# Side-chain swaps in a minibinder against an HTH LytTR-type domain

The target is an HTH LytTR-type domain-containing protein from Eubacteriales.

Target sequence: MGECKLLIKENEGILVCGNSTRVARIRVRDINYISCDNRIITIHTDGFQDSFYGKIGEVYNVLKGYGFEYVNESEIVNIMKIRKMHTNYVVLHEETELICSKTCKHRVRELMWN

Its site comprises strand residues D37, N72, E75, Y89, E97 and I99, loop residues E73, S74, N88, C100 and S101, and helical K102. A 77-residue minibinder meets it through helices 3 and 4 and nearby loops.

Starting binder: NNEEENEDDSPEARRLLRELRRAVKAGDEREAIRLIRAAIEVGADAATILRVLRKNAKTRSLYRSLKRELRRILRQQ

This is the structural model for those sequences.
């Protein structure tokens, strides 16, 4: 699995993930959250997932202006997909629970109020 | 290793996290669950606990099982 390049097509609301052997186009509004496990990035949407080798920090840099924020060191959430926030975790509209770190809580809560 | 500790956690929480690391490395799931609960009760950061599980579990199956138990314990709080 090769490392992917990431970019946003702002006019289309599309995240493009690709390298010389593959390319994927993912609607930003469909993304629920992103996870990272051993350098494998997984973009979670309703109904499908896309995985590639990469760094979660690069994904964050591309998505941070579109309502995405860390919930912990290995997961980034689409704020618009959060249904409810608890003291130590968030619940998404599709019912996924993501553990939220002490250091991320303030920013996630702030973004939910805006 | 020191990156698995949070300077904001109490000395008791840090000690429990070190014990948790050992139990997770040993694959002792029952002891790990006991230590997760104890760490949460003394206020350890849940994301720090998750990091210990992720970094030290020898199999992904153990990691996923303990992550599920951590979520369960947090819901009980």
């Amino acid at each position: 699995m090769g490392e992917c390049k990431l970019l946003i097509k702002e006019n289309e609301g599309i995240l493009v993930c690709g390298n010389s052997t593959r390319v994927a186009r993912i609607r930003v509004r469909d993304i629920n959250y992103i996870s990272c496990d051993n350098r494998i990035i997984t973009i979670h949407t309703d109904g499908f997932q896309d995985s590639f080798y990469g760094k979660i920090g690069e994904v964050y840099n591309v998505l941070k202006g579109y309502g995405f924020e860390y919930v912990n060191e290995s997961e980034i959430v689409n704020i618009m997909k959060i249904r409810k926030m608890h003291t130590n975790y968030v619940v998404l509209h599709e019912e996924t629970e993501l553990i939220c770190s002490k250091t991320c809580k303030h920013r996630v809560r702030e973004l939910m109020w805006n | 290793n020191n990156e698995e500790e949070n300077e904001d956690d109490s000395p008791e929480a840090r000690r429990l996290l070190r014990e948790l690391r050992r139990a997770v490395k040993a694959g002792d799931e029952r002891e790990a669950i006991r230590l997760i609960r104890a760490a949460i009760e003394v206020g350890a950061d849940a994301a720090t606990i998750l990091r210990v599980l992720r970094k030290n579990a020898k199999t992904r199956s153990l990691y996923r099982s303990l992550k599920r138990e951590l979520r369960r314990i947090l819901r009980q709080q």

All structures and binding effects here are computed, not measured. Each round makes a swap in the template, meaning the best design so far, and is compared with it.

## Round 1: A47->G

Applied to the starting binder, A47->G is predicted to favor binding strongly. In helix 3, A47 packs against target S101, whereas glycine only grazes S101 and I99. Elsewhere, binder L50 gains contact with target N72, binder R71 with E97, and binder R75 with Y89. Removing the methyl group may let the helices settle closer. This variant becomes the template.

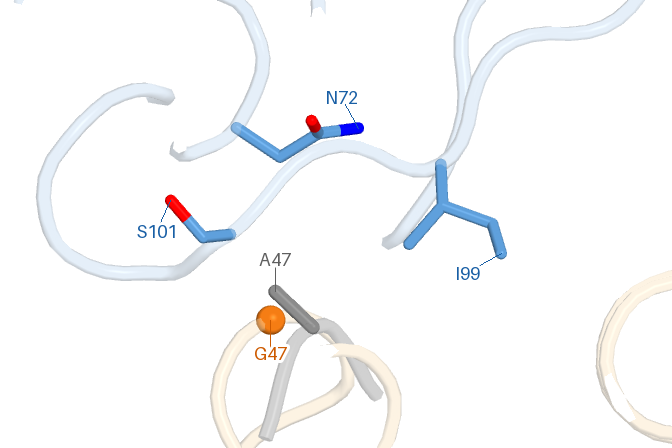
A47->G near target N72, I99 and S101, with the old side chain gray, the new one orange and target residues blue. The close-ups each come from a single predicted structure, whose polar contacts are dashed; the description keeps to bonds found in a majority of the models.

## Round 2: L74->M

The L74->M variant is predicted to be a much weaker binder than the template. Leucine, in helix 4, rests on target N88 and I99, while methionine keeps only N88. Binder R60 also loses its salt bridge to target D37, and binder R75 its contact with Y89. Branched leucine probably fits hydrophobic I99 better than flexible methionine does. L74 stays.

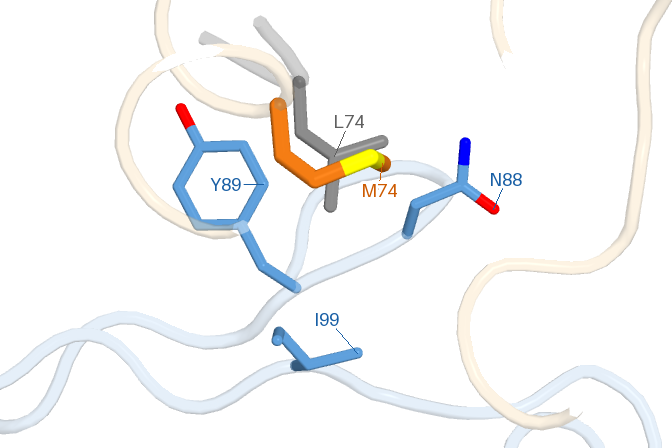
L74->M with target N88, Y89 and I99.

## Round 3: R75->W

The R75->W mutant is classed as strongly affinity-reducing in the prediction. This helix 4 arginine lies against target Y89 and E97 and forms a salt bridge with the glutamate. With tryptophan, the binder cannot be placed reliably, so its contacts are unknown. Lost charge and added bulk are both plausible causes. R75 stays.

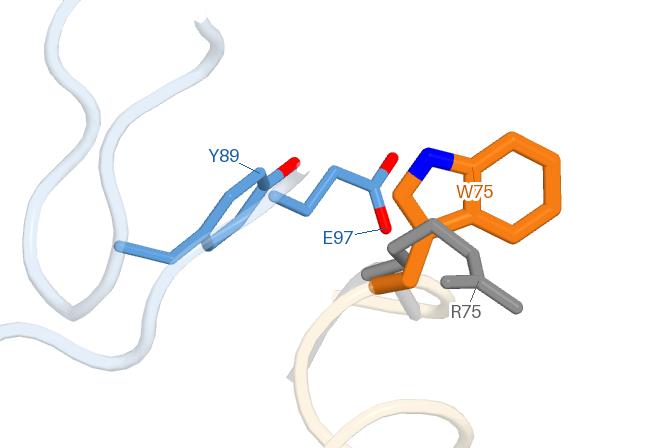
R75->W with target Y89 and E97.

## Round 4: R71->L

Applied to the template, R71->L is predicted to favor binding. Both side chains pack from helix 4 against target E97 and I99, so the contacts alone do not explain the gain. Arginine makes no salt bridge here, and leucine may cover I99 without the cost of confining a long, charged chain. The template now carries G47 and L71.

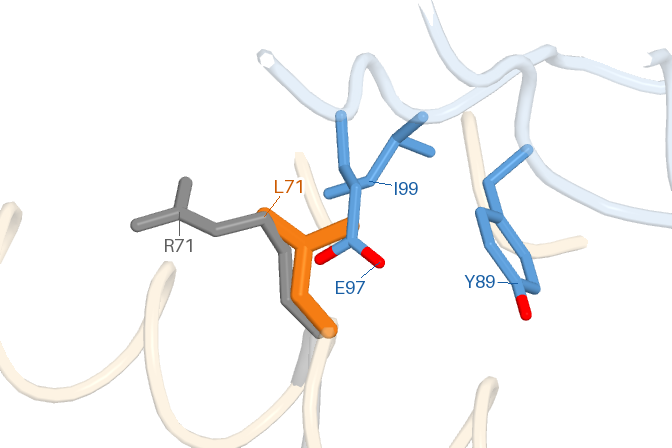
R71->L with target Y89, E97 and I99.

## Round 5: L74->M

On the updated template, the L74->M variant is modelled as a weaker binder. Leucine now touches target N88, Y89 and I99, and methionine again gives up I99. The same loss in both backgrounds suggests that reaching I99 matters at this position. L74 stays.

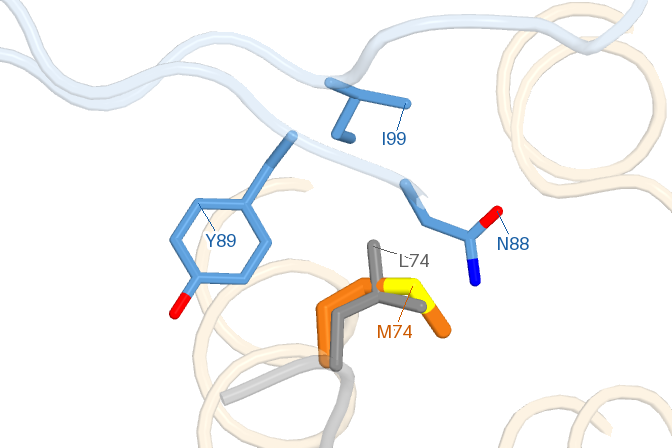
L74->M with target N88, Y89 and I99.

## Round 6: R60->T

The R60->T mutant is computed to be about affinity-neutral. In helix 4, arginine forms a salt bridge with target D37, which the short threonine hardly reaches. That ion pair apparently adds little, perhaps because water competes for its charges. The template keeps R60.

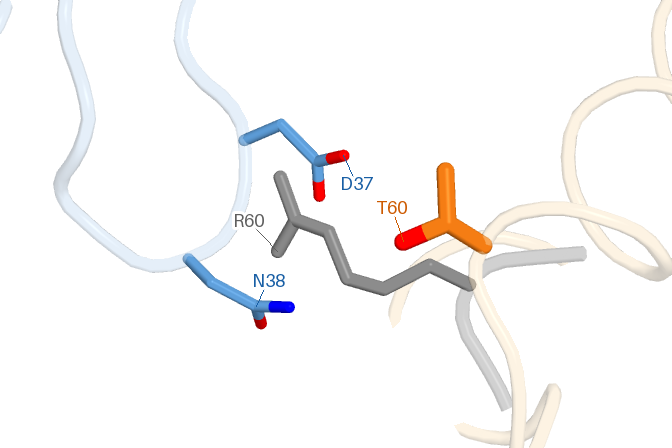
R60->T with target D37 and N38.

## Round 7: R75->N

Applied to the template, R75->N is predicted to disfavor binding. Asparagine still rests on target Y89 and hydrogen-bonds to Y89 and E97, but the salt bridge and packing with E97 are gone. A short, neutral amide seems an incomplete substitute for a positive charge beside the glutamate. R75 stays.

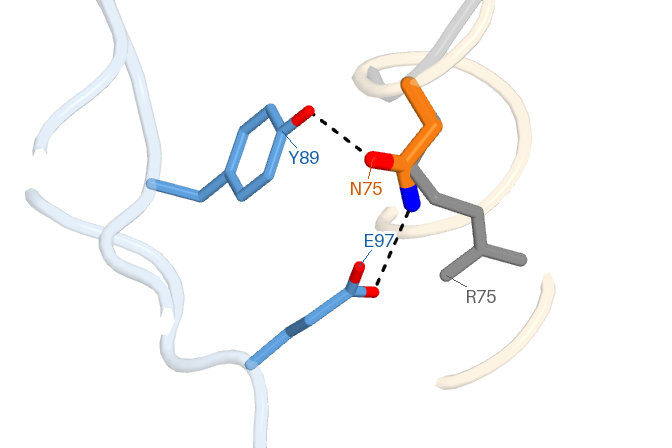
R75->N with target Y89 and E97.

## Round 8: R64->N

The R64->N variant is predicted to bind much like the template. This helix 4 arginine only brushes target D37, and asparagine makes no lasting contact with the target, so there is probably little to lose. The swap is not kept.

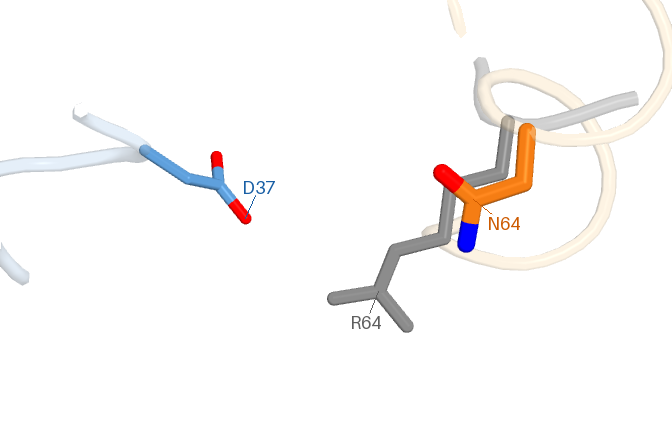
R64->N with target D37.

## Round 9: D8->K

The D8->K mutant comes out roughly affinity-neutral in the model. Neither side chain at this binder loop position holds a steady contact with the target, which likely explains why reversing the charge matters so little. D8 stays.

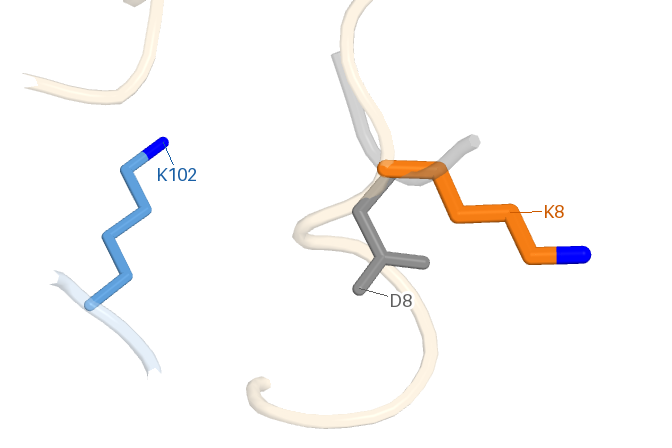
D8->K with target K102.

## Round 10: L50->Y

Applied to the template, L50->Y is predicted to be about binding-neutral. Tyrosine preserves leucine's packing from helix 3 on target N72 and I99, and adds packing and a hydrogen bond with E75. Binder R54 gains a hydrogen bond to target S74, while binder R60 loses its salt bridge to D37. The ring appears to fit, but the added contacts bring no clear benefit. L50 stays.

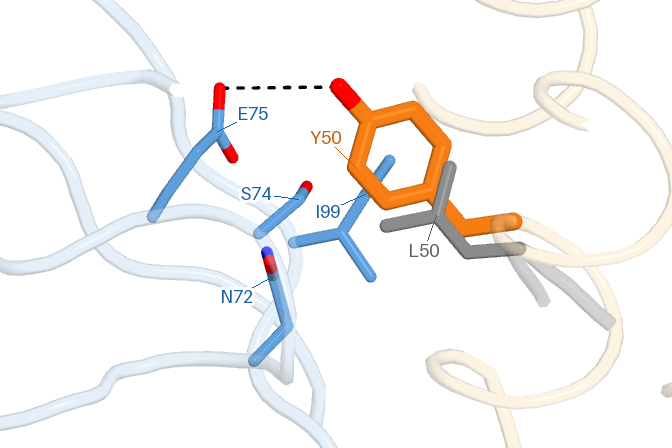
L50->Y with target N72, S74, E75 and I99.

## Round 11: D45->T

The D45->T variant is predicted to be a far weaker binder than the template. From a binder loop, aspartate packs against target K102 and hydrogen-bonds to its backbone, whereas threonine scarcely meets it. The carboxylate probably anchors this loop, with a charge that also suits the nearby lysine. D45 stays.

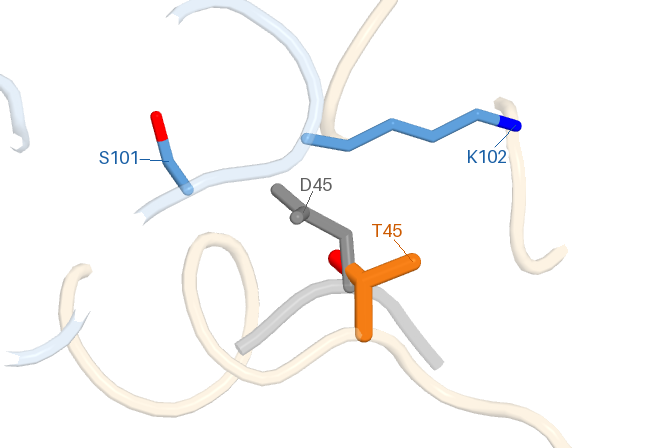
D45->T with target S101 and K102.

## Round 12: R51->K

The R51->K mutant is classed as about affinity-neutral in the prediction. Lysine reproduces arginine's packing and salt bridge from helix 3 to target E73, and binder D9 picks up a salt bridge to target K102. Either long, positive side chain seems to satisfy E73. The template keeps R51.

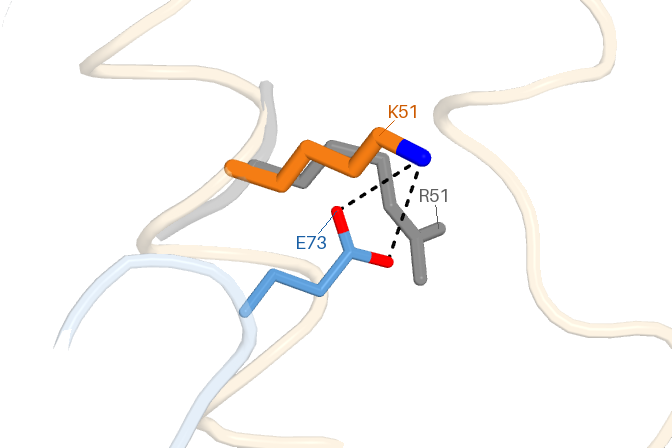
R51->K with target E73.

## Round 13: R60->H

Applied to the template, R60->H leaves predicted binding essentially unchanged. Histidine replaces the salt bridge to target D37 with a hydrogen bond and packing. Together with the threonine result, this suggests that the kind of contact made with D37 matters little. R60 stays.

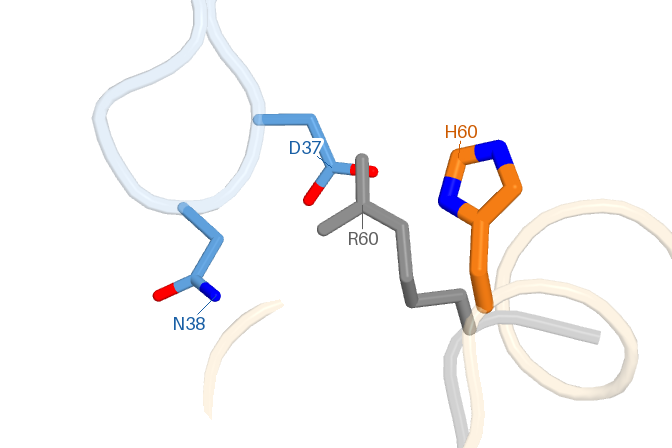
R60->H with target D37 and N38.

## Round 14: R75->P

The R75->P variant is modelled as a weaker binder than the template. Proline retains packing on target Y89 but loses E97 altogether. It may also disturb the end of helix 4, although the missing salt bridge could be explanation enough. R75 stays.

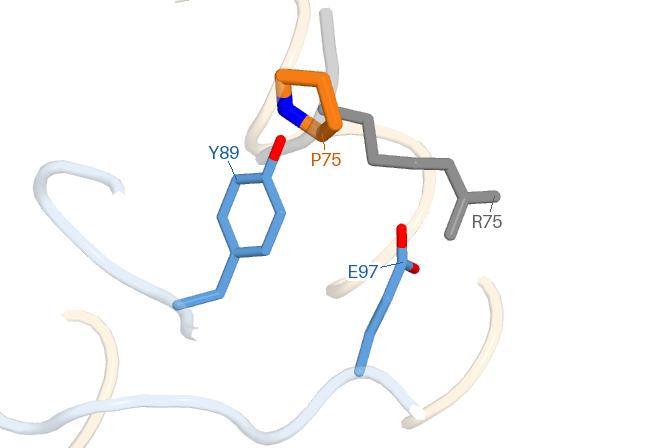
R75->P with target Y89 and E97.

## Round 15: R75->Y

The R75->Y mutant is computed to be strongly affinity-reducing. Tyrosine lies against target Y89 but has none of arginine's interactions with E97. Proline keeps the same partner at a smaller cost, so the contacts do not explain the size of the drop. As with tryptophan, a bulky ring may fit poorly. R75 stays.

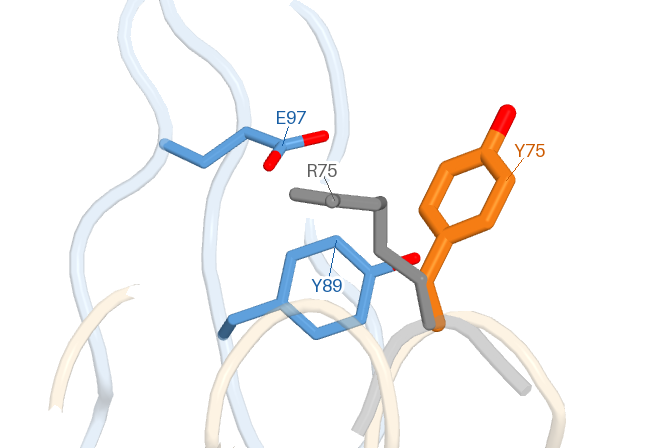
R75->Y with target Y89 and E97.

## Round 16: R75->L

Applied to the template, R75->L is predicted to disfavor binding. Leucine packs on target Y89 and E97 as arginine does, but cannot form the salt bridge. This points to charge as an important part of arginine's contribution. R75 stays.

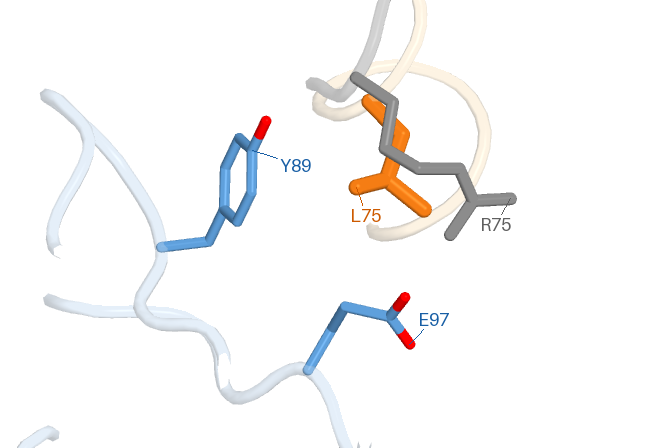
R75->L with target Y89 and E97.

## Round 17: L50->I

The L50->I variant is expected to bind more weakly than the template. Isoleucine holds on to target I99 but loses N72, which leucine and tyrosine both reach. Branching nearer the backbone probably gives it the wrong shape to span these residues. L50 stays.

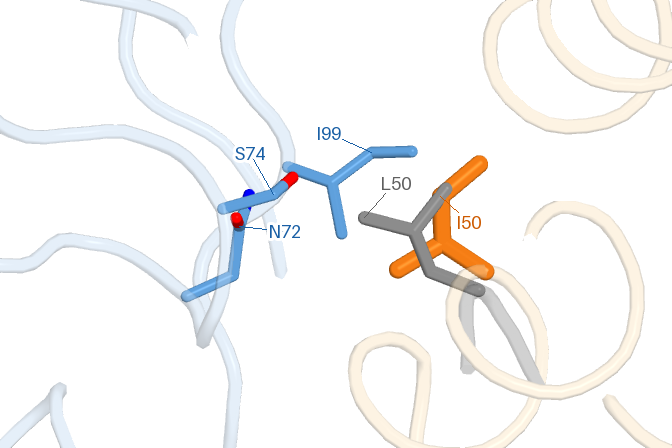
L50->I with target N72, S74 and I99.

## Round 18: R64->Q

The R64->Q mutant is predicted to be roughly affinity-neutral. Glutamine drops arginine's faint contact with target D37 and finds no stable replacement. As with asparagine, the result suggests that this position is peripheral. The template is unchanged.

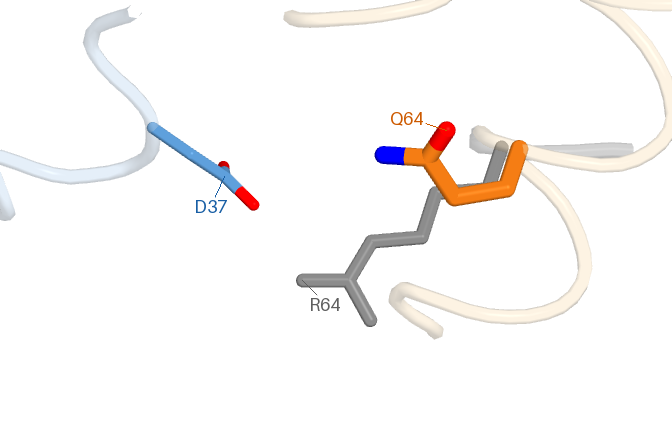
R64->Q with target D37.

## The final design

The best design overall carries A47->G and R71->L. It is predicted to bind far better than the starting binder, and its interface is modelled with confidence.

Final binder: NNEEENEDDSPEARRLLRELRRAVKAGDEREAIRLIRAAIEVGADAGTILRVLRKNAKTRSLYRSLKRELLRILRQQ

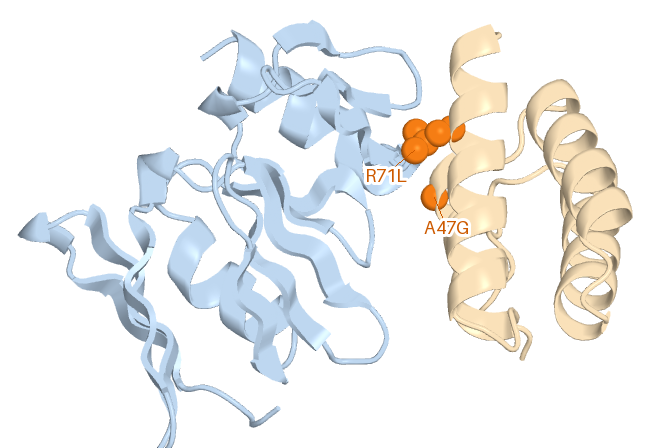
The final complex, with the target pale blue, the binder pale orange and side chains that differ from the start as orange spheres.

## What this target wants

The predictions favor a close, nonpolar fit around target I99, supplied by binder L50, L70, L71 and L74. Leucine is preferred to arginine at 71 and to methionine at 74. Position 50 appears to need a side chain that also reaches target N72, as leucine and tyrosine do and isoleucine does not. At binder position 47, facing target S101, glycine is strongly favored over alanine.

Around this patch, the predictions favor aspartate at binder position 45 for the backbone of target K102, and arginine at 75 for target Y89 and E97. Threonine at 45 and every tested replacement at 75, especially the aromatic ones, are best avoided. Target E73 accepts arginine or lysine at binder position 51. Binder R54 and K67 pair with target E73 and E75, but their importance is untested. Binder positions 8, 60 and 64 tolerate the swaps tried, with no predicted gain.